User: The target is Cytotoxin, a protein from the Terrabacteria group.
Target sequence: MIVGRTERFKRAAKKLSREDRARLDRALERFAQNPSHPSLGVKRIQATDRIWEGRASDSLRFTFERIEAGIVLRNVGAHDETLKNP
Starting antibody Fv, VH and VL: VH: QVQLLESGGKLVKPGGSLRLSCAASGFTGRVIFMIWIRQAPGKGLEWISYIRVSDNKIIYADSLMGRFTISRDNAKNSLYLQMNSLRTEDTAVYYCARLSSGPISALDDDTIKLHWGQGTLVTVSS VL: DIVMTQSPLSLPVTPGEPASISCRSSQSLSGNSEFSFLEWYLQKPGQSPQLLIYLASFRASGVPDRFSGSGSGTDFTLKISRVEAEDAGVYYCMQSLKGSRTFGGGTKVEIK

Co-folded model of the target and the binder:
């Protein structure tokens, strides 16, 4: 699948520790293999029509938009941050 | 290495039919789309059709609806284009293409690649 | 059908100078998305086309950062900040909003 990355997502991802980046990388690869994998907790953000959330770890969330060929990553960070800025 | 090889292009009379083939090898990443595109001599690109690999969704260009059929054979790693009711304006080099992605990373540059074959020439003339 | 209109048709450029190519669609390419479903391709002389930009502004794998895409809705621009000799060829925009795709007519970039 295509994985697009906004500038906001790239900036947020650069702030992650190497360990959290590795968790994010593994989550994205798992998503590409199976978007419905239970560990990802993929769900639509209730206040939006088109923005989705997934889990990279208990404390690390990422947000994305679905497109025909894949996803565009919008933000990553703690749960509160990704809810306020999806 | 990734290779796409089209075959089957030849001279056909108007109203005729022709089947093009595209053999693929060397793909190691995820294939997203399998695509046919054509280019008339001295003209621009024209998209024909794709298959989306994840769910086998097929879409055609509106101008070609009902005349062309895309299909694939996974066992032979091949893509096909059946062309019917050919017209002189269908004269073109026909390319197969595959949109693919490599391993996914949060920060590395996008691994999206579009792979093209060399093309096969279809000529529709009296 | 979504009609894609490119300008200029031909663009002679001195090496090292910037270049700008316009693409306009007959309808918005955003659909229900924050993103615009527009791609840019380059066909170098004697070569198959290559993908440069997708979703209006994202560079494909291996594309130099001197290439940038911008725009939304119906108006889109491809910019080359400093043209190199290897950038010669025909540039196409393509809409990918609907199931069917349509290319623009092409812009031939020539190095003087």
């Amino acid at each position: 699948m295509i994985v697009g990355r906004t500038e906001r997502f790239k900036r947020a991802a650069k702030k992650l520790s190497r360990e959290d980046r590795a968790r994010l990388d593994r989550a994205l690869e798992r998503f590409a293999q199976n978007p419905s994998h239970p560990s990802l907790g993929v769900k639509r953000i209730q206040a939006t029509d088109r923005i989705w959330e997934g889990r990279a770890s208990d404390s690390l969330r990422f947000t994305f938009e679905r497109i025909e060929a894949g996803i565009v990553l919008r933000n990553v960070g703690a749960h509160d941050e990704t809810l306020k800025n999806p | 290495q990734v290779q796409l090889l089209e075959s089957g292009g030849k001279l056909v009379k108007p109203g005729g039919s022709l089947r093009l083939s595209c053999a693929a090898s060397g793909f190691t990443g995820r294939v997203i789309f399998m695509i046919w595109i054509r280019q008339a001599p001295g003209k621009g690109l024209e998209w024909i059709s794709y298959i989306r690999v994840s769910d086998n969704k097929i879409i055609y260009a509106d101008s070609l609806m009902g005349r062309f059929t895309i299909s694939r054979d996974n066992a032979k790693n091949s893509l096909y284009l059946q062309m019917n009711s050919l017209r002189t304006e269908d004269t073109a080099v026909y390319y197969c293409a595959r949109l693919s992605s490599g391993p996914i990373s949060a920060l590395d540059d996008d691994t999206i690649k579009l792979h093209w074959g060399q093309g096969t020439l279809v000529t529709v003339s009296s | 059908d979504i009609v894609m209109t490119q300008s200029p048709l031909s663009l002679p450029v001195t090496p090292g100078e910037p270049a700008s190519i316009s693409c306009r669609s007959s309808q918005s390419l955003s659909g229900n998305s924050e993103f615009s479903f527009l791609e840019w391709y380059l066909q170098k002389p004697g070569q198959s086309p290559q993908l440069l930009i997708y979703l209006a502004s994202f560079r494909a794998s291996g594309v130099p950062d001197r290439f940038s895409g911008s725009g939304s809705g119906t108006d889109f621009t491809l910019k080359i900040s400093r043209v190199e000799a290897e950038d010669a060829g025909v540039y196409y925009c393509m809409q990918s909003l609907k199931g069917s795709r349509t290319f623009g007519g092409g812009t031939k970039v020539e190095i003087k």
Structures and outcomes alike are computed here, and no experiment has checked them. Residues are numbered sequentially along each chain. The starting antibody is the first working design. What happens when A106P in CDR-H3 of VH is combined with S33P in CDR-L1 of VL?

Expert: Predicted binding is weaker, so the working design stays as it is. In that design, VH Ala106 makes backbone hydrogen bonds to the target's Arg5 and Asp25 and rests against Phe9 and Leu24, while VL Ser33 hydrogen-bonds to Glu65. The variant gives no reliable model of its contacts. Proline lacks a backbone N-H, which probably suits neither loop, but the two effects can't be separated.

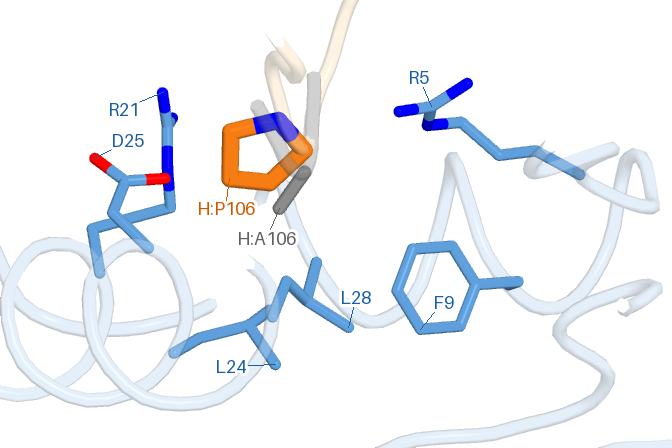
VH A106P, with the target's Arg5, Phe9, Arg21, Leu24, Asp25 and Leu28; the old side chain is gray, the new one orange and the target blue. Dashes in these pictures mark polar contacts in a single prediction; the description keeps to bonds found in a majority of the models.

User: Next, two VH substitutions: I32Y in CDR-H1 and Y50A in CDR-H2. How does that pair do?

Expert: It is predicted to be badly damaging, and neither substitution is kept. Ile32 sits against the target's Met1, Ile2 and Ala69, a largely greasy patch, and Tyr50 hydrogen-bonds to Glu68. Alanine can't make that side-chain bond, and tyrosine brings extra bulk and a polar hydroxyl to the patch. Either could contribute, but the new interface isn't modelled reliably enough to say which matters.

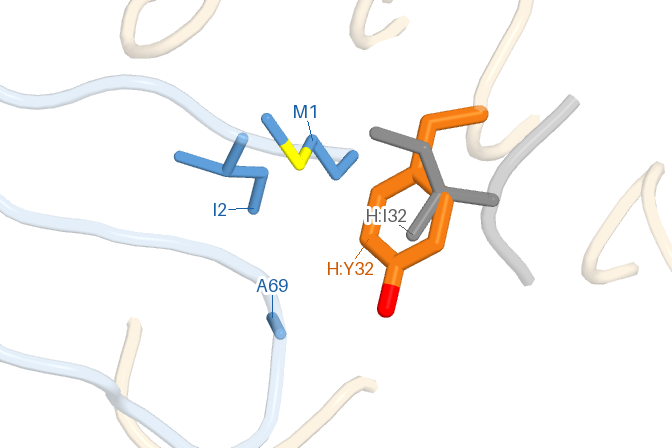
VH I32Y beside the target's Met1, Ile2 and Ala69.

User: What about P103F in CDR-H3 of VH together with F35L in CDR-L1 of VL?

Expert: Predicted binding is much weaker, and the working design is unchanged. Pro103 only grazes the target's Glu29, whereas VL Phe35 lies against Thr6, Glu65 and Val72. Leucine keeps position 35 hydrophobic but gives up the aromatic ring, which may be part of the loss. The bulkier residue at 103 may matter as well, and the variant's own contacts can't be read with confidence.

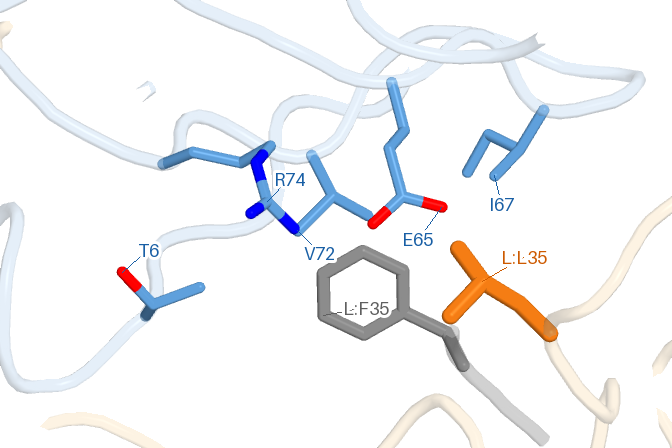
VL F35L, with the target's Thr6, Glu65, Ile67, Val72 and Arg74.

User: Now F33G in CDR-H1 of VH, paired with S33D in CDR-L1 of VL. Same number, different chains.

Expert: This variant also falls far behind in the predictions and is set aside. VH Phe33 covers the target's Glu68 and Ala69, and glycine has no side chain to do so. VL Ser33 hydrogen-bonds to Glu65, where aspartate would put one negative charge near another. Both changes look unfavorable on those grounds, though the model leaves the new contacts uncertain and the pair hides each one's share.

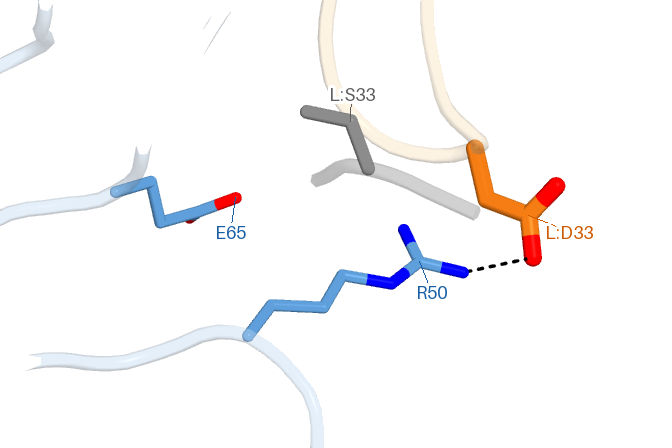
VL S33D, with the target's Arg50 and Glu65.

User: Suppose I112S in CDR-H3 of VH is joined by F35Y in CDR-L1 of VL.

Expert: Predicted binding is weaker, though not drastically so, and the working design stands. VL Tyr35 still lies against the target's Glu65 and Val72, reaches Ile67 and adds a hydrogen bond to Glu65. VH Ser112 touches Val3 instead of Ile2. Elsewhere, VH Arg30 loses its salt bridge with Glu29, while VL Arg59 gains one with Glu7. Trading a greasy side chain for a small polar one at 112 is a plausible cost, but the pair doesn't isolate it.

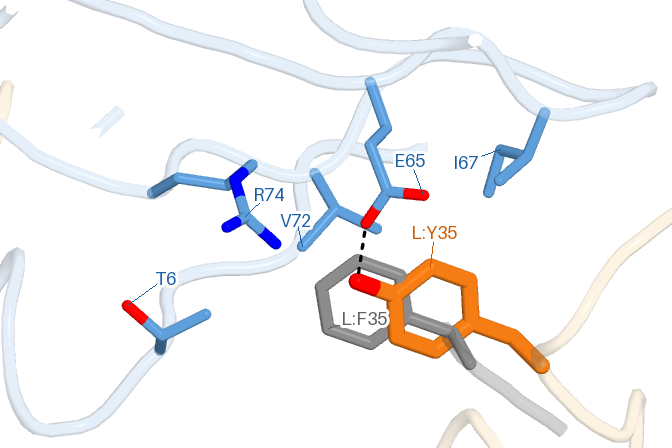
VL F35Y, with the target's Thr6, Glu65, Ile67, Val72 and Arg74.

User: And L107G in CDR-H3 of VH with A56G in CDR-L2 of VL?

Expert: The pair is predicted to be severely damaging, so neither change is carried forward. VH Leu107 rests against the target's Lys10, Ala13, Lys14 and Arg21, all on helices. VL Ala56 has no steady target contact to lose. Removing leucine's whole side chain is therefore the likelier problem, although no variant tests it alone and the resulting interface is not confidently modelled.

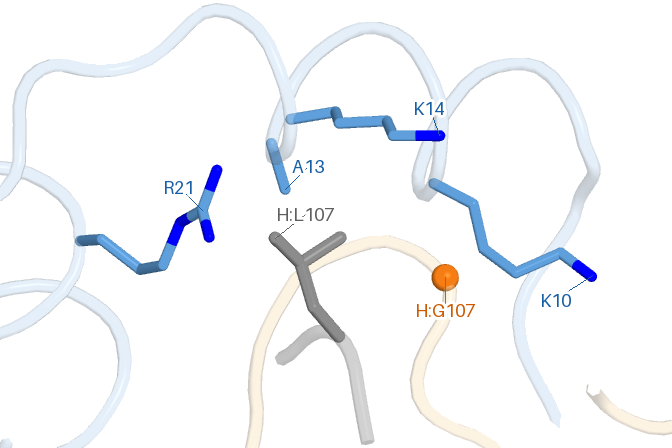
VH L107G at the target's Lys10, Ala13, Lys14 and Arg21.

User: Consider S101I in CDR-H3 of VH plus L55Y in CDR-L2 of VL.

Expert: Predicted binding drops a long way, and the working design is kept. The side chain of VH Ser101 hydrogen-bonds to the backbone of the target's Met1, which isoleucine can't do. VL Leu55 sits against Ile67, where tyrosine is larger and more polar. The lost hydrogen bond is one likely cost, but the blame can't be divided, and the model offers no dependable view of the new contacts.

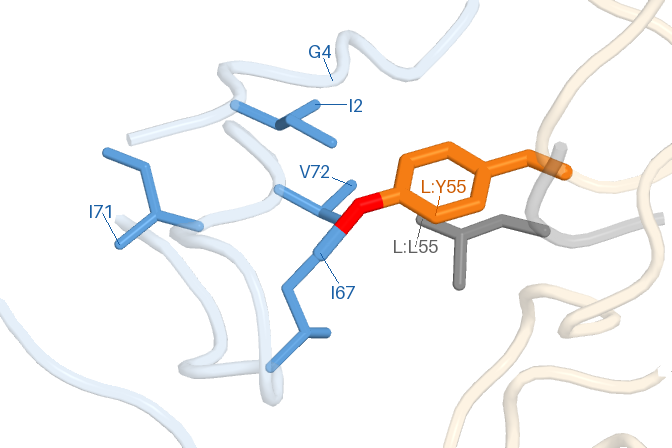
VL L55Y, with the target's Ile2, Gly4, Ile67, Ile71 and Val72.

User: How does D108L in CDR-H3 of VH fare alongside F58I in CDR-L2 of VL?

Expert: Worse than the working design, by a plain margin in the predictions, so it is not adopted. VH Asp108 comes only marginally close to the target's Arg5, and VL Phe58 lies against that same arginine. Leucine removes a negative charge near a positive one, which may be unhelpful. Still, the pair can't show which substitution costs more, and its modelled interface is uncertain.

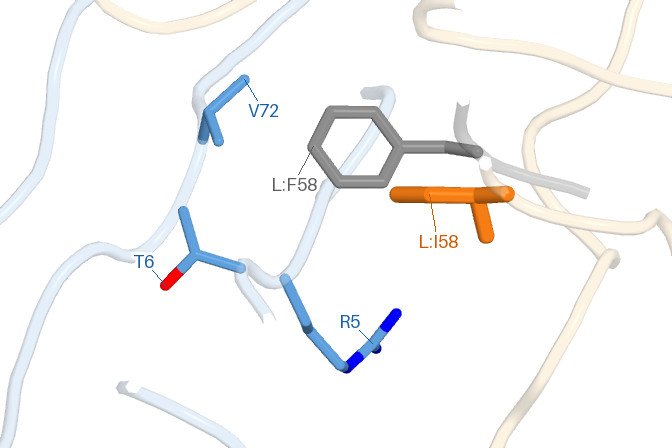
VL F58I laid onto the working design's pose, with the target's Arg5, Thr6 and Val72.

User: What if VH takes I112N in CDR-H3 while VL takes Y54P in the framework?

Expert: Predicted binding is far weaker, and both substitutions are dropped. VH Ile112 and VL Tyr54 both rest against the target's Ile2, so this variant alters two contacts with one residue. Asparagine is polar where isoleucine was greasy, a likely mismatch, and proline takes away the tyrosine ring. How the altered side chains would sit is unclear, and their separate effects are unknown.

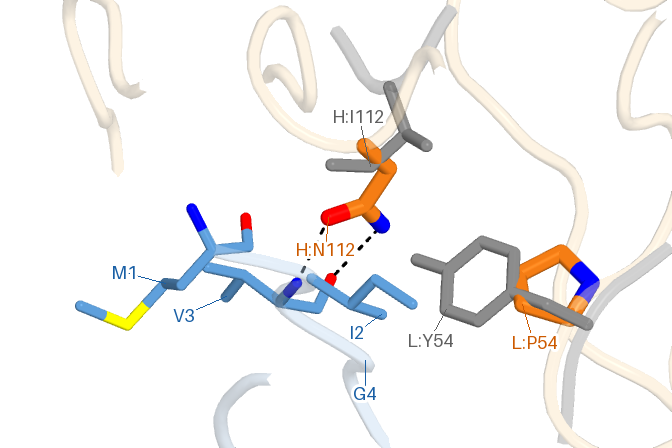
VH I112N and VL Y54P near the target's Met1, Ile2, Val3 and Gly4.

User: Now a single substitution, F58M in CDR-L2 of VL.

Expert: It is predicted to be advantageous, and F58M joins the working design. The contacts don't explain why. Phe58 lay against the target's Arg5, yet Met58 has no steady target contact. VH Ile104 also loses its contact with Leu28, and VL Ser33 its hydrogen bond to Glu65. What the variant does show is that an aromatic ring at VL 58 isn't required in the model.

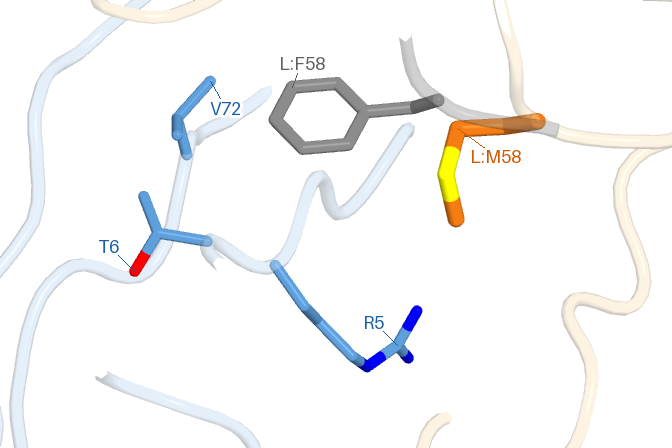
VL F58M, with the target's Arg5, Thr6 and Val72.

User: With Met58 in place, what does Y50F in CDR-H2 of VH do on its own?

Expert: Predicted binding is about the same. The substitution is tolerated, but the working design keeps Tyr50. The tyrosine hydrogen-bonds to the target's Glu68, while Phe50 merely grazes that residue. Phenylalanine keeps the ring and loses only the hydroxyl, so this hydrogen bond appears to be worth little overall in the predictions.

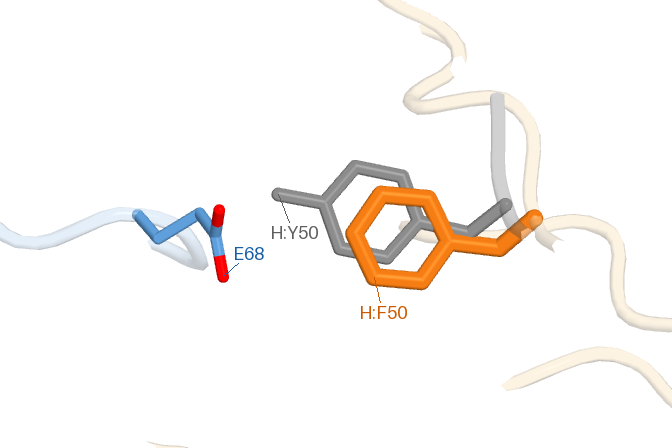
VH Y50F beside the target's Glu68.

User: Next come two more in VH: R52V in CDR-H2 and I104V in CDR-H3.

Expert: The combination is predicted to be strongly damaging and is rejected. The side chain of Arg52 hydrogen-bonds to the backbone of the target's Glu68, and Val52 has no steady contact. Ile104 touches Met1 and Val3 and makes a backbone hydrogen bond to Glu29. Val104 instead lies against Leu28 and Glu29, without that bond. The salt bridge from VH Arg30 to Glu29 goes too. Valine can't replace arginine's hydrogen bonding, but the whole pose shifts, so single causes are hard to assign.

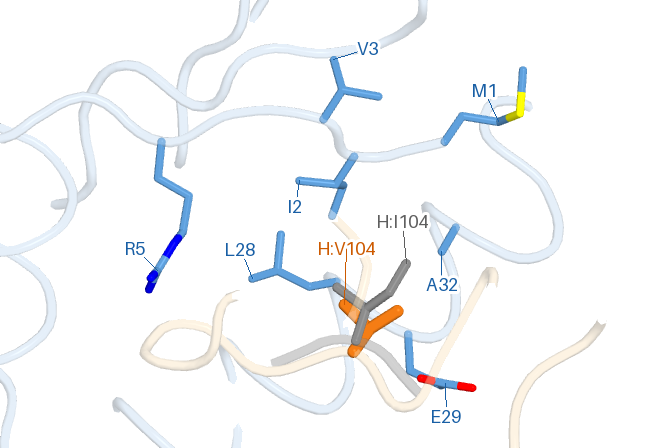
VH I104V, with the target's Met1, Ile2, Val3, Arg5, Leu28, Glu29 and Ala32.

User: What of D108G in CDR-H3 of VH with L55M in CDR-L2 of VL?

Expert: Predicted binding is stronger, so both substitutions enter the working design. VL Leu55 had only slight contact with the target's Ile2, Gly4 and Ile67, and Met55 settles firmly against all three. VH position 108 stays at the margin of Arg5 with either residue, while nearby VH Asp110 gains a salt bridge with that arginine. VH Leu99 loses Ile2. Methionine's long, greasy side chain plausibly helps, but D108G may share the credit.

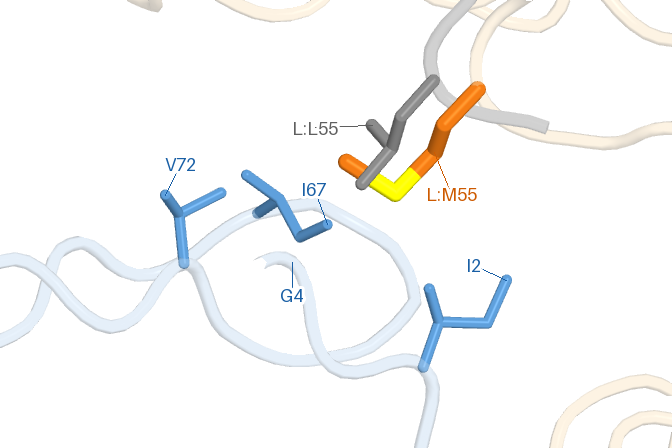
VL L55M, with the target's Ile2, Gly4, Ile67 and Val72.

User: From there, try R52L alone in CDR-H2 of VH.

Expert: It is predicted to be damaging, a plain step down, and Arg52 stays. The arginine side chain's hydrogen bond to the backbone of the target's Glu68 disappears, and Leu52 rests against Ala69 instead. VL gains some contacts, including a salt bridge from Glu34 to Arg74, but VH Ser101 loses its hydrogen bond to the backbone of Met1. Since leucine can't hydrogen-bond through its side chain, the lost polar contact probably outweighs the greasy one.

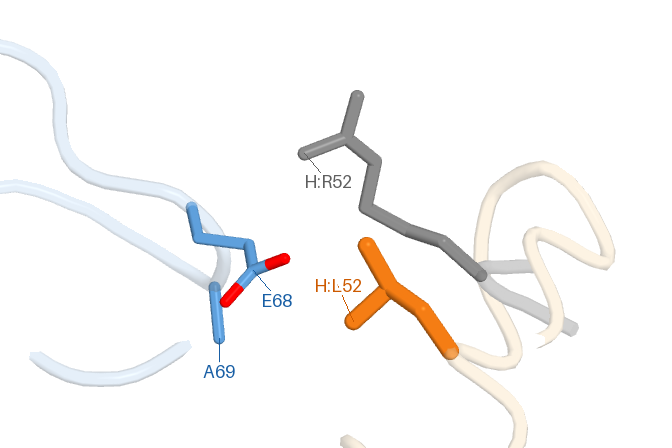
VH R52L, with the target's Glu68 and Ala69.

User: Y50F returns in VH, this time with T111G in CDR-H3.

Expert: This pair is predicted to be advantageous, and both substitutions are carried forward. Phe50 again gives up the hydrogen bond to the target's Glu68 and only skims it. Position 111 has no steady target contact before or after. The gains lie elsewhere: VH Ile104 reaches Ala32, VH Ser105 meets Asp25, and VL Glu34 hydrogen-bonds to the backbone of Glu7. Y50F alone was neutral in an earlier background, so T111G may matter, perhaps through the loop's flexibility, but it hasn't been tested alone.

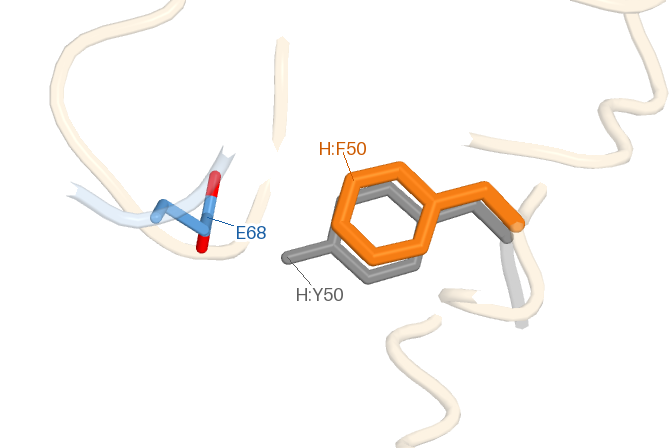
VH Y50F, with the target's Glu68.

User: How about S105N in CDR-H3 of VH and S96I in CDR-L3 of VL?

Expert: Predicted binding is much weaker, and the working design is unchanged. The local contacts give little warning. VH Asn105 keeps the backbone hydrogen bond to the target's Arg5 and the contact with Asp25, and VL residue 96 stays on the fringe of Glu68. Farther away, VH Arg30 loses its hydrogen bond to the backbone of Ala32, VH Ile104 leaves Ala32, and VL Met55 leaves Ile2. Those losses fit the direction, but hardly explain the size of the drop.

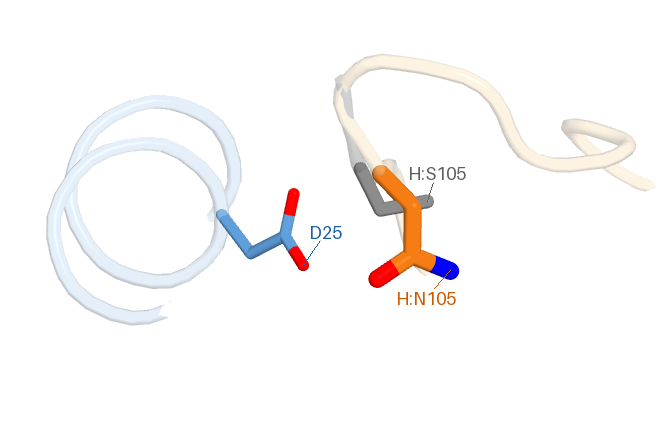
VH S105N beside the target's Asp25.

User: Two in VL now: F37I in CDR-L1 and G99Y in CDR-L3.

Expert: The predictions put this variant far behind, and neither change is kept. Phe37 rests against the target's Ile67, and Ile37 finds no steady contact. Gly99 makes a backbone hydrogen bond to Glu68, whereas Tyr99 lies against that residue without it. The pose shifts, and VH Arg30 loses its salt bridge with Glu29 along with its contacts at Ala32. Tyrosine's bulk in place of glycine may force the move, though F37I could contribute.

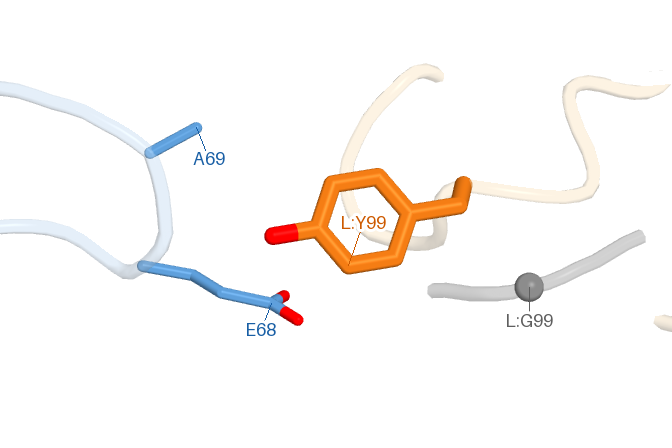
VL G99Y, with the earlier binder laid onto the new pose and the target's Glu68 and Ala69.

User: And A106G alone in CDR-H3 of VH?

Expert: It is predicted to be highly damaging, and Ala106 remains. This residue makes backbone hydrogen bonds to the target's Arg5 and Asp25, and its small side chain touches Phe9 and Leu24. Glycine lacks that methyl group and is more flexible, so it probably gives up hydrophobic contact and holds the loop less firmly. The variant's own contacts aren't modelled reliably.

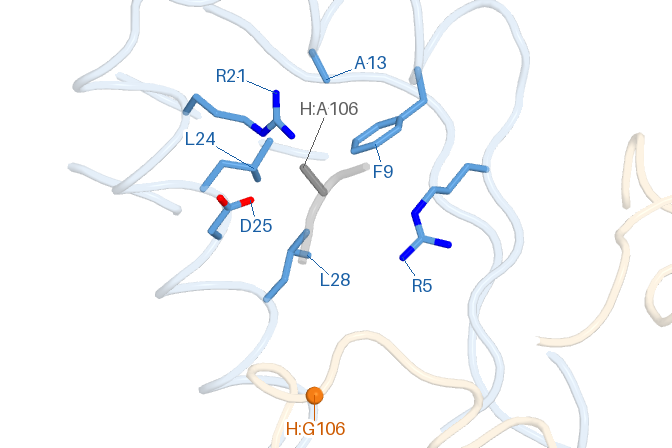
VH A106G laid onto the working design's pose, with the target's Arg5, Phe9, Ala13, Arg21, Leu24, Asp25 and Leu28.

User: Which design is the best overall, and how does it differ from the start?

Expert: The best is the working design that carries Y50F, D108G and T111G in VH, and L55M and F58M in VL. Its predicted binding is much stronger than the starting antibody's, and its interface is modelled with confidence.
Final VH and VL: VH: QVQLLESGGKLVKPGGSLRLSCAASGFTGRVIFMIWIRQAPGKGLEWISFIRVSDNKIIYADSLMGRFTISRDNAKNSLYLQMNSLRTEDTAVYYCARLSSGPISALGDDGIKLHWGQGTLVTVSS VL: DIVMTQSPLSLPVTPGEPASISCRSSQSLSGNSEFSFLEWYLQKPGQSPQLLIYMASMRASGVPDRFSGSGSGTDFTLKISRVEAEDAGVYYCMQSLKGSRTFGGGTKVEIK

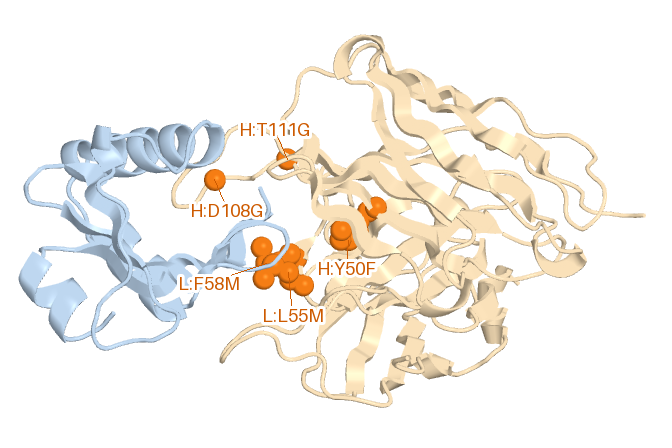
The whole final complex, with the target in pale blue, the binder in pale orange and the side chains that differ from the start as orange spheres.

User: So what does this target want from a binder?

Expert: The predictions favor a CDR-H3 that fits closely against the target's helices. Position 106 wants alanine: glycine alone is costly, and proline fares poorly in a pair. Leucine at 107 suits the patch around Lys10, Ala13, Lys14 and Arg21, though its loss was tested only alongside another change.

Around the target's Ile2, greasy side chains look best. That means isoleucine at VH 112, where serine and asparagine both sit in weaker pairs, and methionine at VL 55, which arrives in a stronger one. At VL 58, methionine is preferred to phenylalanine, for reasons the contacts don't show.

Near Glu68, keep arginine at VH 52, since leucine alone weakens predicted binding. VH 50 needs no hydroxyl, as phenylalanine does as well as tyrosine. VL Arg101 forms a salt bridge with Glu68, and VH Arg30 forms one with Glu29. Both match positive to negative charge, but neither was varied. VH Asp110 does the reverse with Arg5.

Some cautions are weaker, because they rest on paired changes: avoid proline or aspartate at VL 33, bulk at VL 99, and the loss of the aromatic ring at VL 35. Glycine isn't bad everywhere, since it appears in stronger variants at VH 108 and 111, where the original side chains had little or no target contact. Each of these lessons is a prediction to test, not a measured rule.